Engineer: The target is a STAS domain-containing protein from Streptomycetaceae, and the chain used here may be just one domain of it: MLDVAGDLVQGTGPLLHAAVTGALTTHPSPRELLMDLSELRFCDSGGLNALVRAHRHAREAGTELHLLNPTTPVAFLLHLTGMAQVLRVSPDPAAATIHGAAGAP
The starting design is a minibinder of 80 residues: SNYRIELLAEALDDSSETIDPKEIEQYKRNAKEAVRRKEVTLEDAREFRDFLRELLKEGKQNSRIVRAYLEVAEDVLAEN

Folding the sequences together gives this model.
């Protein structure tokens, strides 16, 4: 599991990419990669691009990426941009509708 | 295993990036739909607005982007 803290923006995207790459190459390679967003304060369009790239990178490695516990501001941003429909996010602090659905086999 | 990532933006993001006015209108529609579908609440929108105001005070983020998101938050709150 990756614990993400701070701001995910264009300038910090490469740090996220390096960490995801490292997680995908561990022993054994995971079937699921969990990213805890509870300490991620802010994410903008550059940060969203980094998350989409991480999603694709994990998928190419045979790994499902799950985004967990977004803060209210980050969760709201994911909804307003439509990314909540692209990325697997659970639990949604506002709706609690995601339990098991996004990561179901 | 847990692996912690610190994403620290120490310098101002001075990119000229902005959000197209048509995208801002789409985001306003998306936010209202998310509230209507109960995916987020008006309290969530208020919290988002307040957080964006804090970011503007800090001055470490692209202010054009933050103000665009703030416009979206205020629009959804004004209608409800």
């Amino acid at each position: 599991m990756l614990d993400v803290a701070g701001d995910l923006v264009q300038g910090t995207g490469p740090l996220l990419h390096a960490a995801v790459t490292g997680a995908l190459t561990t022993h054994p390679s995971p079937r699921e990669l969990l990213m805890d967003l509870s300490e991620l304060r802010f994410c903008d369009s550059g940060g969203l691009n980094a998350l989409v790239r991480a999603h694709r990178h994990a998928r190419e490695a045979g790994t499902e990426l799950h985004l967990l516990n977004p803060t209210t501001p980050v969760a709201f941003l994911l909804h307003l941009t439509g990314m909540a429909q692209v990325l697997r996010v659970s639990p949604d602090p506002a709706a609690a509708t995601i339990h098991g659905a996004a990561g179901a086999p | 295993s847990n692996y912690r990532i610190e994403l620290l933006a120490e310098a101002l993001d001075d990119s000229s990036e902005t959000i197209d006015p048509k995208e801002i209108e789409q985001y306003k529609r998306n936010a209202k739909e998310a509230v209507r579908r109960k995916e987020v609440t008006l309290e969530d929108a208020r919290e988002f607005r307040d957080f964006l105001r804090e970011l503007l005070k800090e001055g470490k983020q692209n202010s054009r982007i933050v103000r665009a998101y703030l416009e979206v938050a205020e629009d959804v709150l004004a209608e409800n």
How does it sit, and how far can the answers be trusted?

Analyst: Structures and binding outcomes here are all computed; nothing has been measured. In the model, the binder's strand 1 lies along the target's first strand, with backbone-backbone hydrogen bonds from Ser1, Tyr3, Ile5 and Leu7 to the target's Met1, Asp3, Ala5 and Asp7. Leu7 also packs among target residues including Val4, Leu8, Thr12 and Leu15. Helices 1 and 2 cover the target's Thr72 to Leu80 stretch: Tyr27 and Asn30 meet Leu80, while Ala45 and Phe48 meet Phe76. Further along, Phe51 and Leu55 reach the target's Phe42, and Glu58 forms a salt bridge with its Arg41. This is the first working design.

Engineer: The first variant is L7I + A45Q + F51L, touching strand 1 and helix 2. What happens?

Analyst: It is predicted to bind much worse, so the working design stays. Leu7 had its broad nonpolar contact, Ala45 packed on the target's Phe76, and Phe51 on Arg41, Phe42 and Pro73. The variant has no reliable predicted placement, so no new contacts can be read. One possible reason is that Gln45 brings a larger, polar side chain to a spot facing Phe76, but the three mutations are not separated.

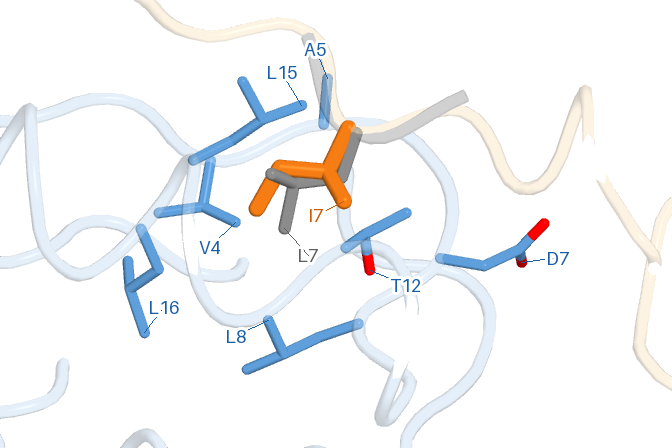
L7I with the old side chain in gray, the new one in orange and target residues, including Val4, Leu8, Thr12 and Leu15, in blue. In every panel, a dashed line is a polar contact in that particular model; the text goes by what most predictions agree on, which may be fewer bonds.

Engineer: Now L7A + F51M. Does that change binding?

Analyst: Hardly: the variant is predicted to bind about as well as the working design, which is kept. Ala7 loses steady contact with the target, and Met51 keeps only Pro73 of Phe51's three partners. Glu39 also loses its hydrogen bond to the target's His79. Against that, Tyr3 now packs on the target's Ala23 and Ile5 on its Leu16, which may make up for the smaller side chain at position 7.

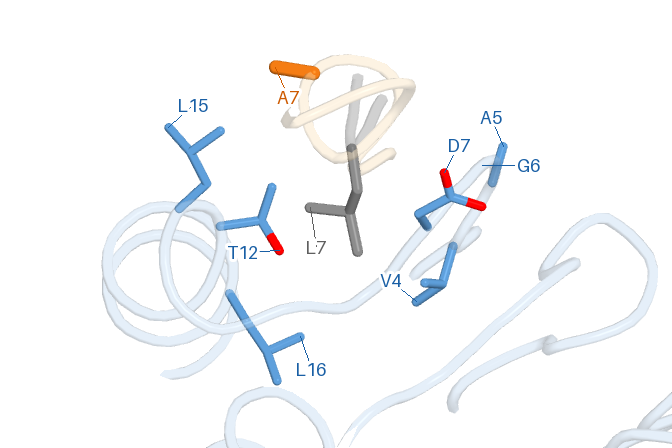
L7A, with target residues including Val4, Asp7, Thr12 and Leu15.

Engineer: Next is Y3T + A31P + F51M, adding a change in helix 1.

Analyst: This variant is much less likely to bind, by the model, and is set aside. In the working design, Tyr3 packs on the target's Leu2 and pairs through its backbone with Met1 and Asp3, while Ala31 packs on Phe76. No trustworthy pose emerges for the variant. Proline tends to disrupt helices, so A31P is a plausible culprit, though Y3T could contribute. F51M also appeared in the previous variant, which held level.

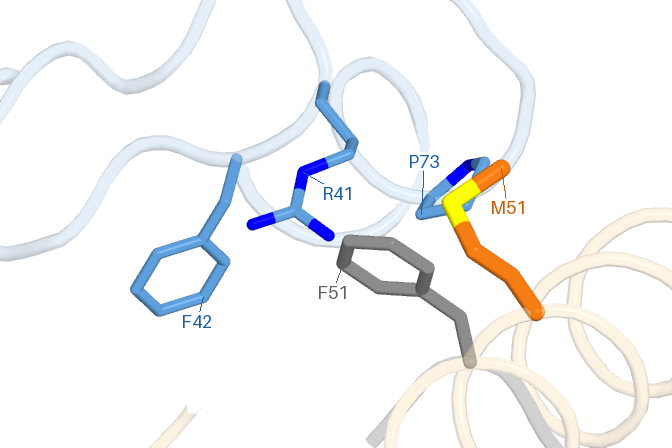
F51M, the variant laid onto the earlier design's pose, with the target's Arg41, Phe42 and Pro73.

Engineer: What about L7R + E17Q + F51L?

Analyst: It is predicted to impair binding, and the working design is unchanged. Arg7 has only faint contact with the target's Asp7 and Thr12, where Leu7 packed widely. Gln17 trades Glu17's hydrogen bond to the target's Ser45 for one to Gln10, and Leu51 keeps Arg41 and Pro73 but loses Phe42. A long, charged arginine probably fits poorly among the target's nonpolar Val4, Leu8 and Leu15, though the other mutations may share the blame.

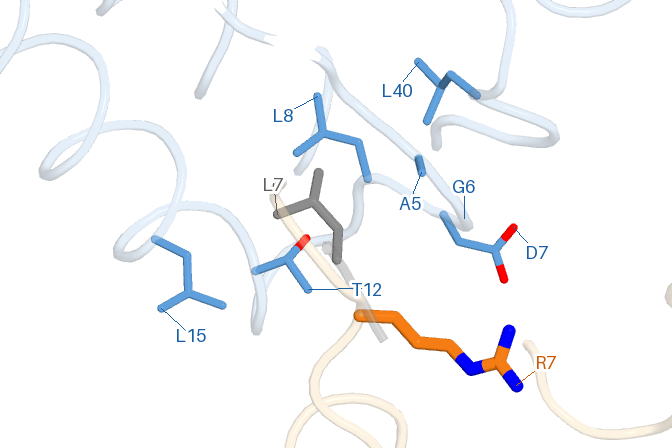
L7R, with target residues including Asp7, Leu8, Thr12 and Leu15.

Engineer: Then E6V + E39N + V76F, spread over strand 1, a loop and helix 3.

Analyst: Binding is predicted to be much worse, and nothing is carried forward. Glu6 only grazes the target's Ala5 and Leu15, and Val76 has no steady target contact. Glu39 is the one with a clear role, packing on His79 and hydrogen bonding to it. The variant's pose is too uncertain to read, so the contacts cannot say which mutation does the damage.

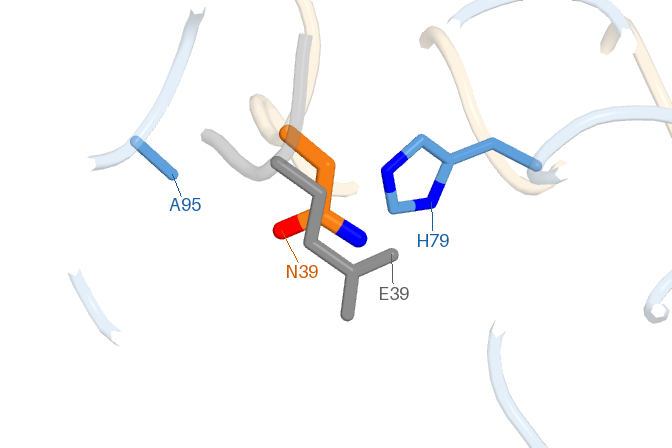
E39N, the variant laid onto the earlier design's pose, with the target's His79 and Ala95.

Engineer: L7A returns in N2L + L7A + F51N. Where does that land?

Analyst: Level with the working design, by the model, so there is no reason to replace it. Leu2 gives up Asn2's hydrogen bond to the target's Asp3, Ala7 makes only light contact with Asp3, Val4 and Ala5, and Asn51 keeps just Pro73. Glu39 loses its contacts with His79. In return, Ile65 and Val66 of the binder now pack on the target's Phe42, a nonpolar gain that may offset the losses.

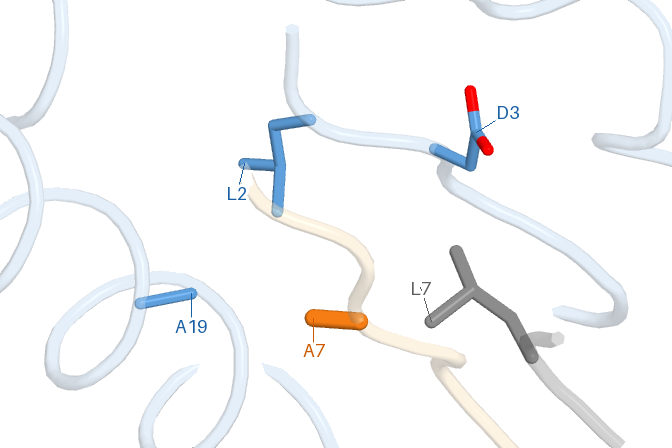
L7A, the old binder laid onto the new pose, with the target's Leu2, Asp3 and Ala19.

Engineer: And E6R + V40I?

Analyst: This pair is predicted to bind worse, so the working design holds. Locally, little changes: Arg6 grazes the target's Ala5 and Leu15 as Glu6 did, and Ile40 packs on Phe76 and His79 just like Val40. The losses lie elsewhere, in Glu39's hydrogen bond to His79, Phe48's packing on Leu77 and Glu58's salt bridge with Arg41. Why these two mutations should cause them is not clear from the contacts.

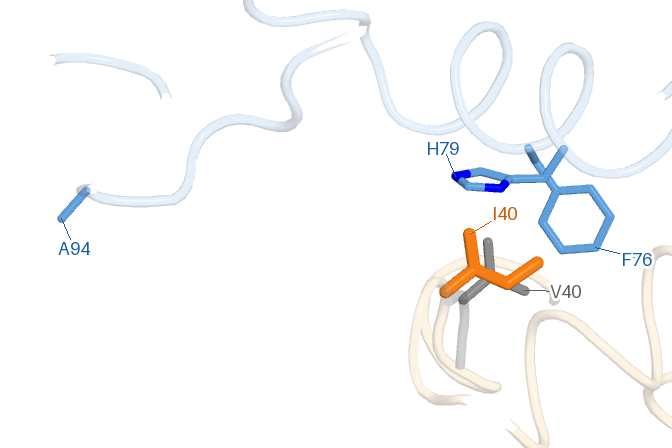
V40I, with the target's Phe76, His79 and Ala94.

Engineer: Next, E39L + I65D, in a loop and in helix 3.

Analyst: The variant is predicted to improve binding and becomes the working design. Leu39 still packs on the target's His79, without Glu39's hydrogen bond. Ile65 had only grazed the target's Asp44; Asp65 packs on it and hydrogen bonds to Ser45, at both its side chain and its backbone. Those polar contacts probably outweigh the like charge of Asp44 nearby. Val66 also gains packing on Phe42, and the two mutations are not tested apart.

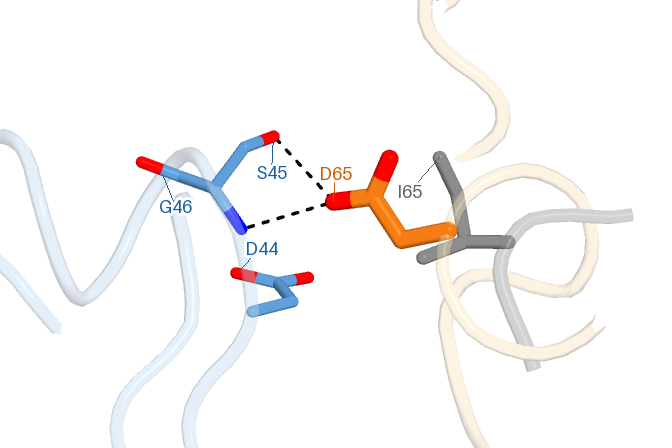
I65D, with the target's Asp44, Ser45 and Gly46.

Engineer: Working from that design, what does Y27S + V66A do?

Analyst: It is predicted to impair binding, so E39L + I65D stays in place. Ser27 still packs on the target's Leu80 and hydrogen bonds to its backbone, but loses Thr81. Ala66 no longer holds Phe42, and Phe51 drops its contact with Arg41. Both new side chains are smaller, and the lost packing is a likely reason.

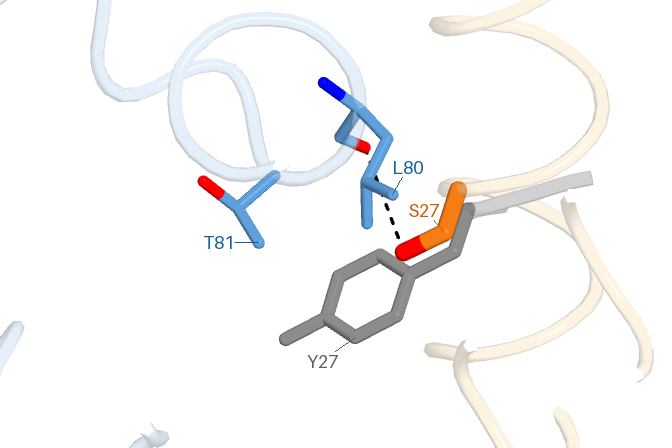
Y27S, with the target's Leu80 and Thr81.

Engineer: A gentler change at position 27 comes in N2D + Y27F + V40I.

Analyst: That variant is less likely to bind, by the model, and is not adopted. Phe27 packs on the target's Leu80 and Thr81 as Tyr27 did, and Ile40 keeps Phe76 and His79. The visible loss is at position 2, where Asp2 has no hydrogen bond to the target's Asp3 and merely grazes Met1. Placing a negative charge near Asp3 may be the problem.

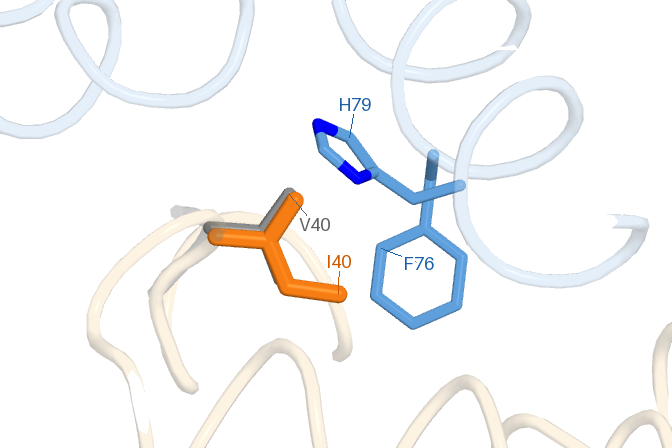
V40I, with the target's Phe76 and His79.

Engineer: How does L7M + F51Y fare?

Analyst: Worse, in the model's prediction, and the working design remains. Met7 keeps the backbone pairing with the target's Ala5 and Asp7, along with packing on Asp7, Leu8, Thr12 and Leu15, but loses Val4 and Gly6. Tyr51 gains a hydrogen bond to the backbone of Arg41, yet of Phe51's packing only Pro73 is left. The more polar tyrosine may not repay the lost contact with Phe42.

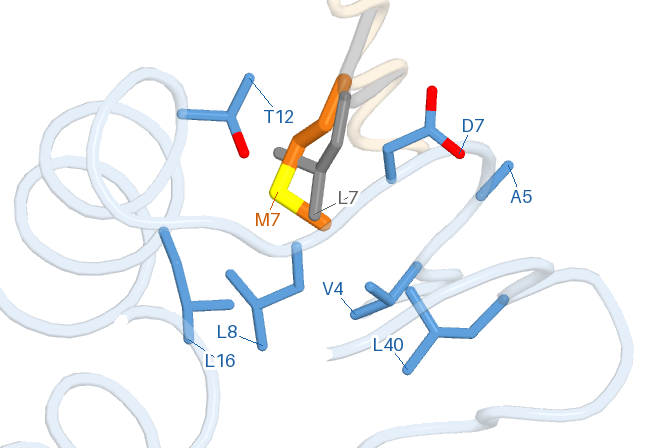
L7M, with target residues including Val4, Asp7, Leu8 and Thr12.

Engineer: Three helix mutations follow together: Y27E + N30W + D44R.

Analyst: Binding is predicted to be much worse, and the variant is dropped. Tyr27 had packed on the target's Leu80 and Thr81, Asn30 had packed on Leu80 and hydrogen bonded to its backbone, and the binder's Asp44 had packed on Thr72 and Phe76. The model cannot place the variant with any confidence. A charged Glu27 beside nonpolar Leu80 is one plausible cause, but nothing isolates it.

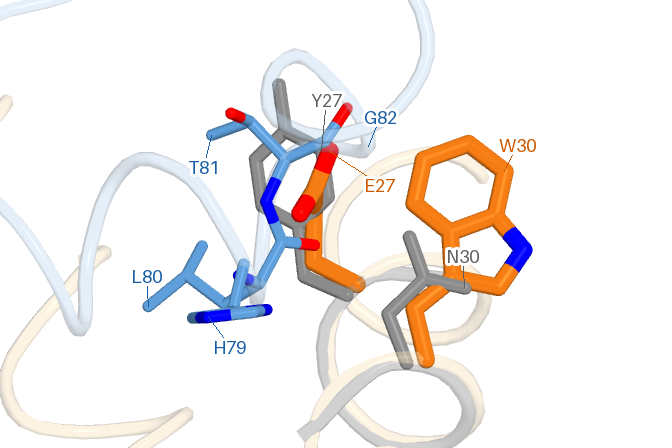
N30W and Y27E, the variant laid onto the earlier design's pose, with the target's His79, Leu80, Thr81 and Gly82.

Engineer: Position 7 comes up again in L7D + K38N.

Analyst: The pair is predicted to bind worse, so the working design is retained. The whole pose shifts: Asp7 of the binder has no steady target contact, and strand 1 loses the backbone bonds from Ser1 and Tyr3 to the target's Met1. Lys38 touched nothing steadily before, nor does Asn38 now. A negative charge probably suits this place badly, with nonpolar residues around it and the target's own Asp7 close by.

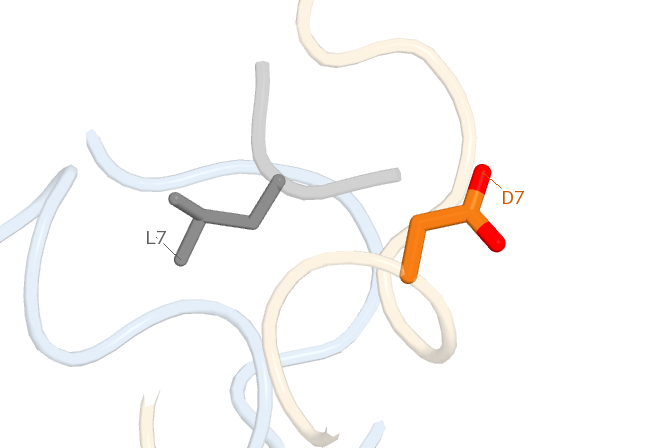
L7D, the old binder laid onto the new pose, with no target residue close enough to be drawn.

Engineer: What about S1A + R4F + D44E?

Analyst: This one is much less likely to bind, by the model, and changes nothing in the working design. Ala1 keeps the backbone bond to the target's Met1. Phe4 still packs on Asp3 but cannot form Arg4's salt bridge with the target's Glu39. In helix 2, Glu44 keeps Thr72 and loses Phe76. Loss of the positive charge at position 4 is a likely contributor, though not an isolated one.

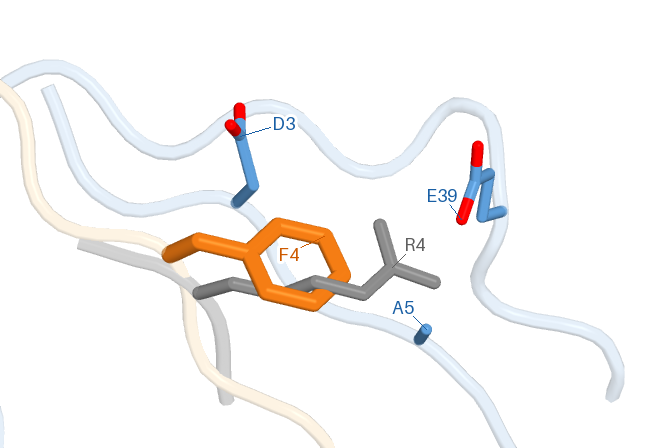
R4F, with the target's Asp3, Ala5 and Glu39.

Engineer: And R4S + I5E + N30D?

Analyst: Again, binding is predicted to be much worse, and the variant goes no further. The pose moves, and Glu5 ends up in a salt bridge with the target's Arg59 and a hydrogen bond to His55, away from Ile5's old partners Leu2 and Ala19. Ser4 has no steady contact, and Asp30 keeps its packing on Leu80 but not the hydrogen bond. A charged Glu5 probably cannot stay where nonpolar Ile5 sat.

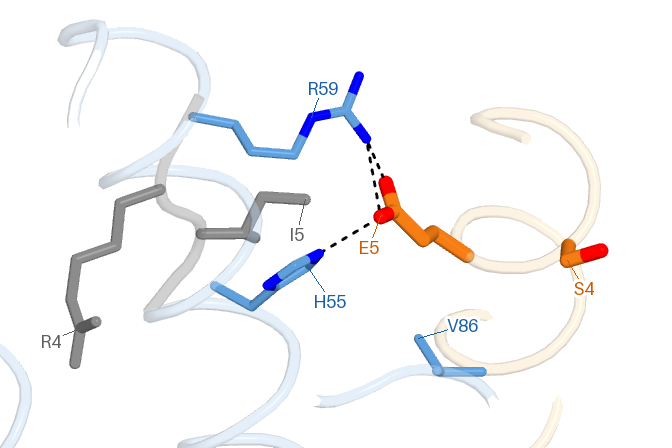
I5E and R4S, the old binder laid onto the new pose, with the target's His55, Arg59 and Val86.

Engineer: The next variant is L8F + L39R + N62I, all in loops.

Analyst: It is predicted to bind better and becomes the new working design. Phe8 only grazes the target's Thr12, as Leu8 did. Arg39 keeps the packing on His79 and adds Ala94, perhaps because it is longer. Ile62 packs on the target's Asp7, where Asn62 had only brushed Asp44. Its neighbor Ser63 now packs on Phe42 and Asp44 and hydrogen bonds to Asp44. The gain belongs to the set, since no mutation is tried alone.

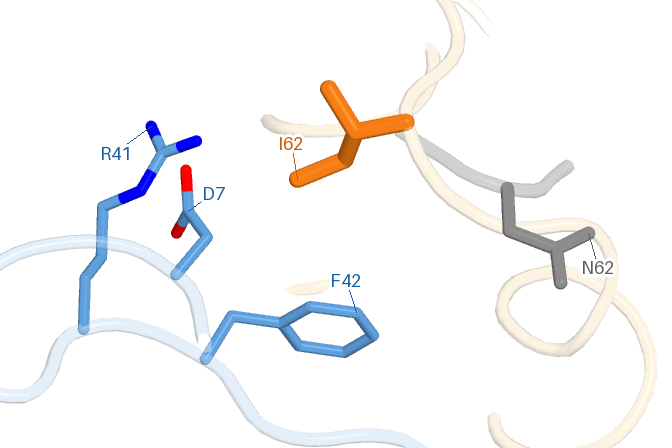
N62I, the old binder laid onto the new pose, with the target's Asp7, Arg41 and Phe42.

Engineer: From this newer design, D13Q + L55A?

Analyst: The variant is predicted to bind much worse, so L8F + L39R + N62I is kept. Position 13 has no steady target contact before or after. Leu55 packs on the target's Phe42, and the smaller Ala55 does not reach it; Tyr69 loses Phe42 as well. The lost nonpolar contact makes L55A the likelier cause, though D13Q is not ruled out.

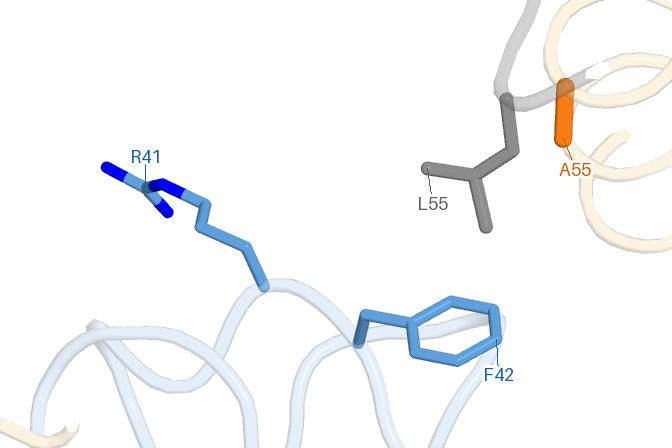
L55A, with the target's Arg41 and Phe42.

Engineer: Then K60R + Q61G, in the loop before helix 3.

Analyst: Binding is predicted to be impaired, and the working design stands. Neither Lys60 nor Gln61 had a steady target contact. Arg60 now places its positive charge near the target's Arg41, which may be unfavorable. Ile62 also loses Asp7, and Ser63 loses Phe42, so the neighboring contacts suffer too.

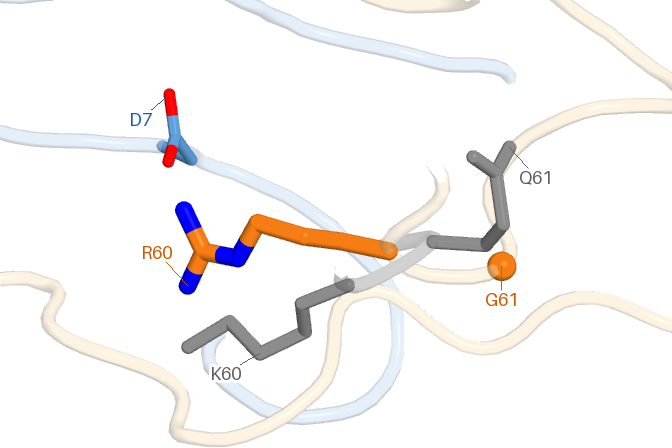
K60R and Q61G, with the target's Asp7.

Engineer: And S1M + I5L, back on strand 1?

Analyst: That is predicted to bind worse, and the working design is not replaced. Met1 of the binder grazes the target's Met1 just as Ser1 did. Leu5 keeps the backbone bonds to Asp3 and Ala5, but its side chain swaps Leu2 and Ala19 for Leu15 and Leu16. Leu7 also loses Gly6. Leucine is as nonpolar as isoleucine, so the difference in shape may matter here.

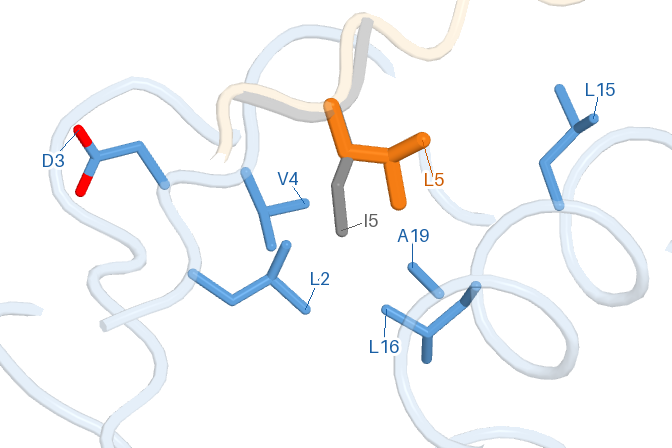
I5L, with target residues including Leu2, Leu15, Leu16 and Ala19.

Engineer: Which design comes out best, and what separates it from the start?

Analyst: The best is the one carrying L8F, E39R, N62I and I65D, predicted to bind far better than the starting design, with a confidently modelled interface: SNYRIELFAEALDDSSETIDPKEIEQYKRNAKEAVRRKRVTLEDAREFRDFLRELLKEGKQISRDVRAYLEVAEDVLAEN

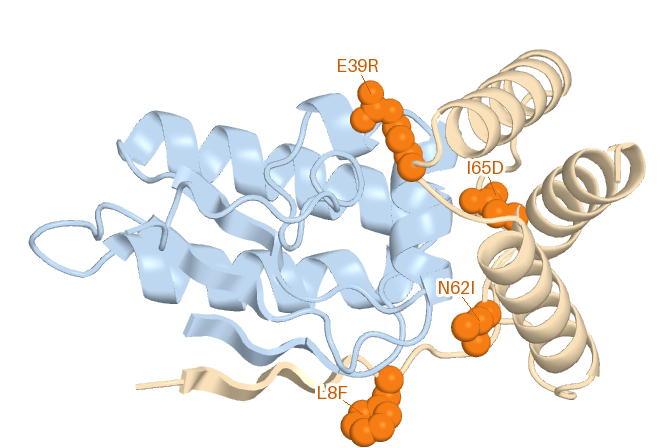
The whole final complex, target in pale blue and binder in pale orange, with the side chains that differ from the start as orange spheres.

Engineer: So what does this target want from a binder?

Analyst: The predictions favor a strand paired with the target's first strand, with nonpolar side chains at positions 5 and 7. Ile5 is the best residue seen at its position; both glutamate and leucine come with losses. At position 7, arginine and aspartate accompany worse predictions, while alanine holds level twice, so the leucine side chain looks helpful rather than essential. Arg4 is worth keeping for its salt bridge with the target's Glu39, and aspartate is best avoided at position 2, near the target's Asp3.

On the helices, the predictions favor an aromatic residue at 27 and asparagine at 30, both against the target's Leu80, and a small residue such as alanine at 31 and 45, facing Phe76. Leu55 should stay large and nonpolar to hold the target's Phe42. Phe51 packs there too, but methionine and asparagine were tolerated alongside L7A, so its importance is less certain. V40I gains no contact and sits in two losing variants.

Around the target's Asp44 and Ser45, a polar residue that can hydrogen bond, like Asp65 or Ser63, looks well suited. Ile62 adds packing on Asp7, and position 39 favors a side chain that packs on His79, such as leucine or arginine. Extra positive charge near the target's Arg41 is better avoided. Most of these mutations were tried in company, so each lesson is a lead to test singly, not a settled rule.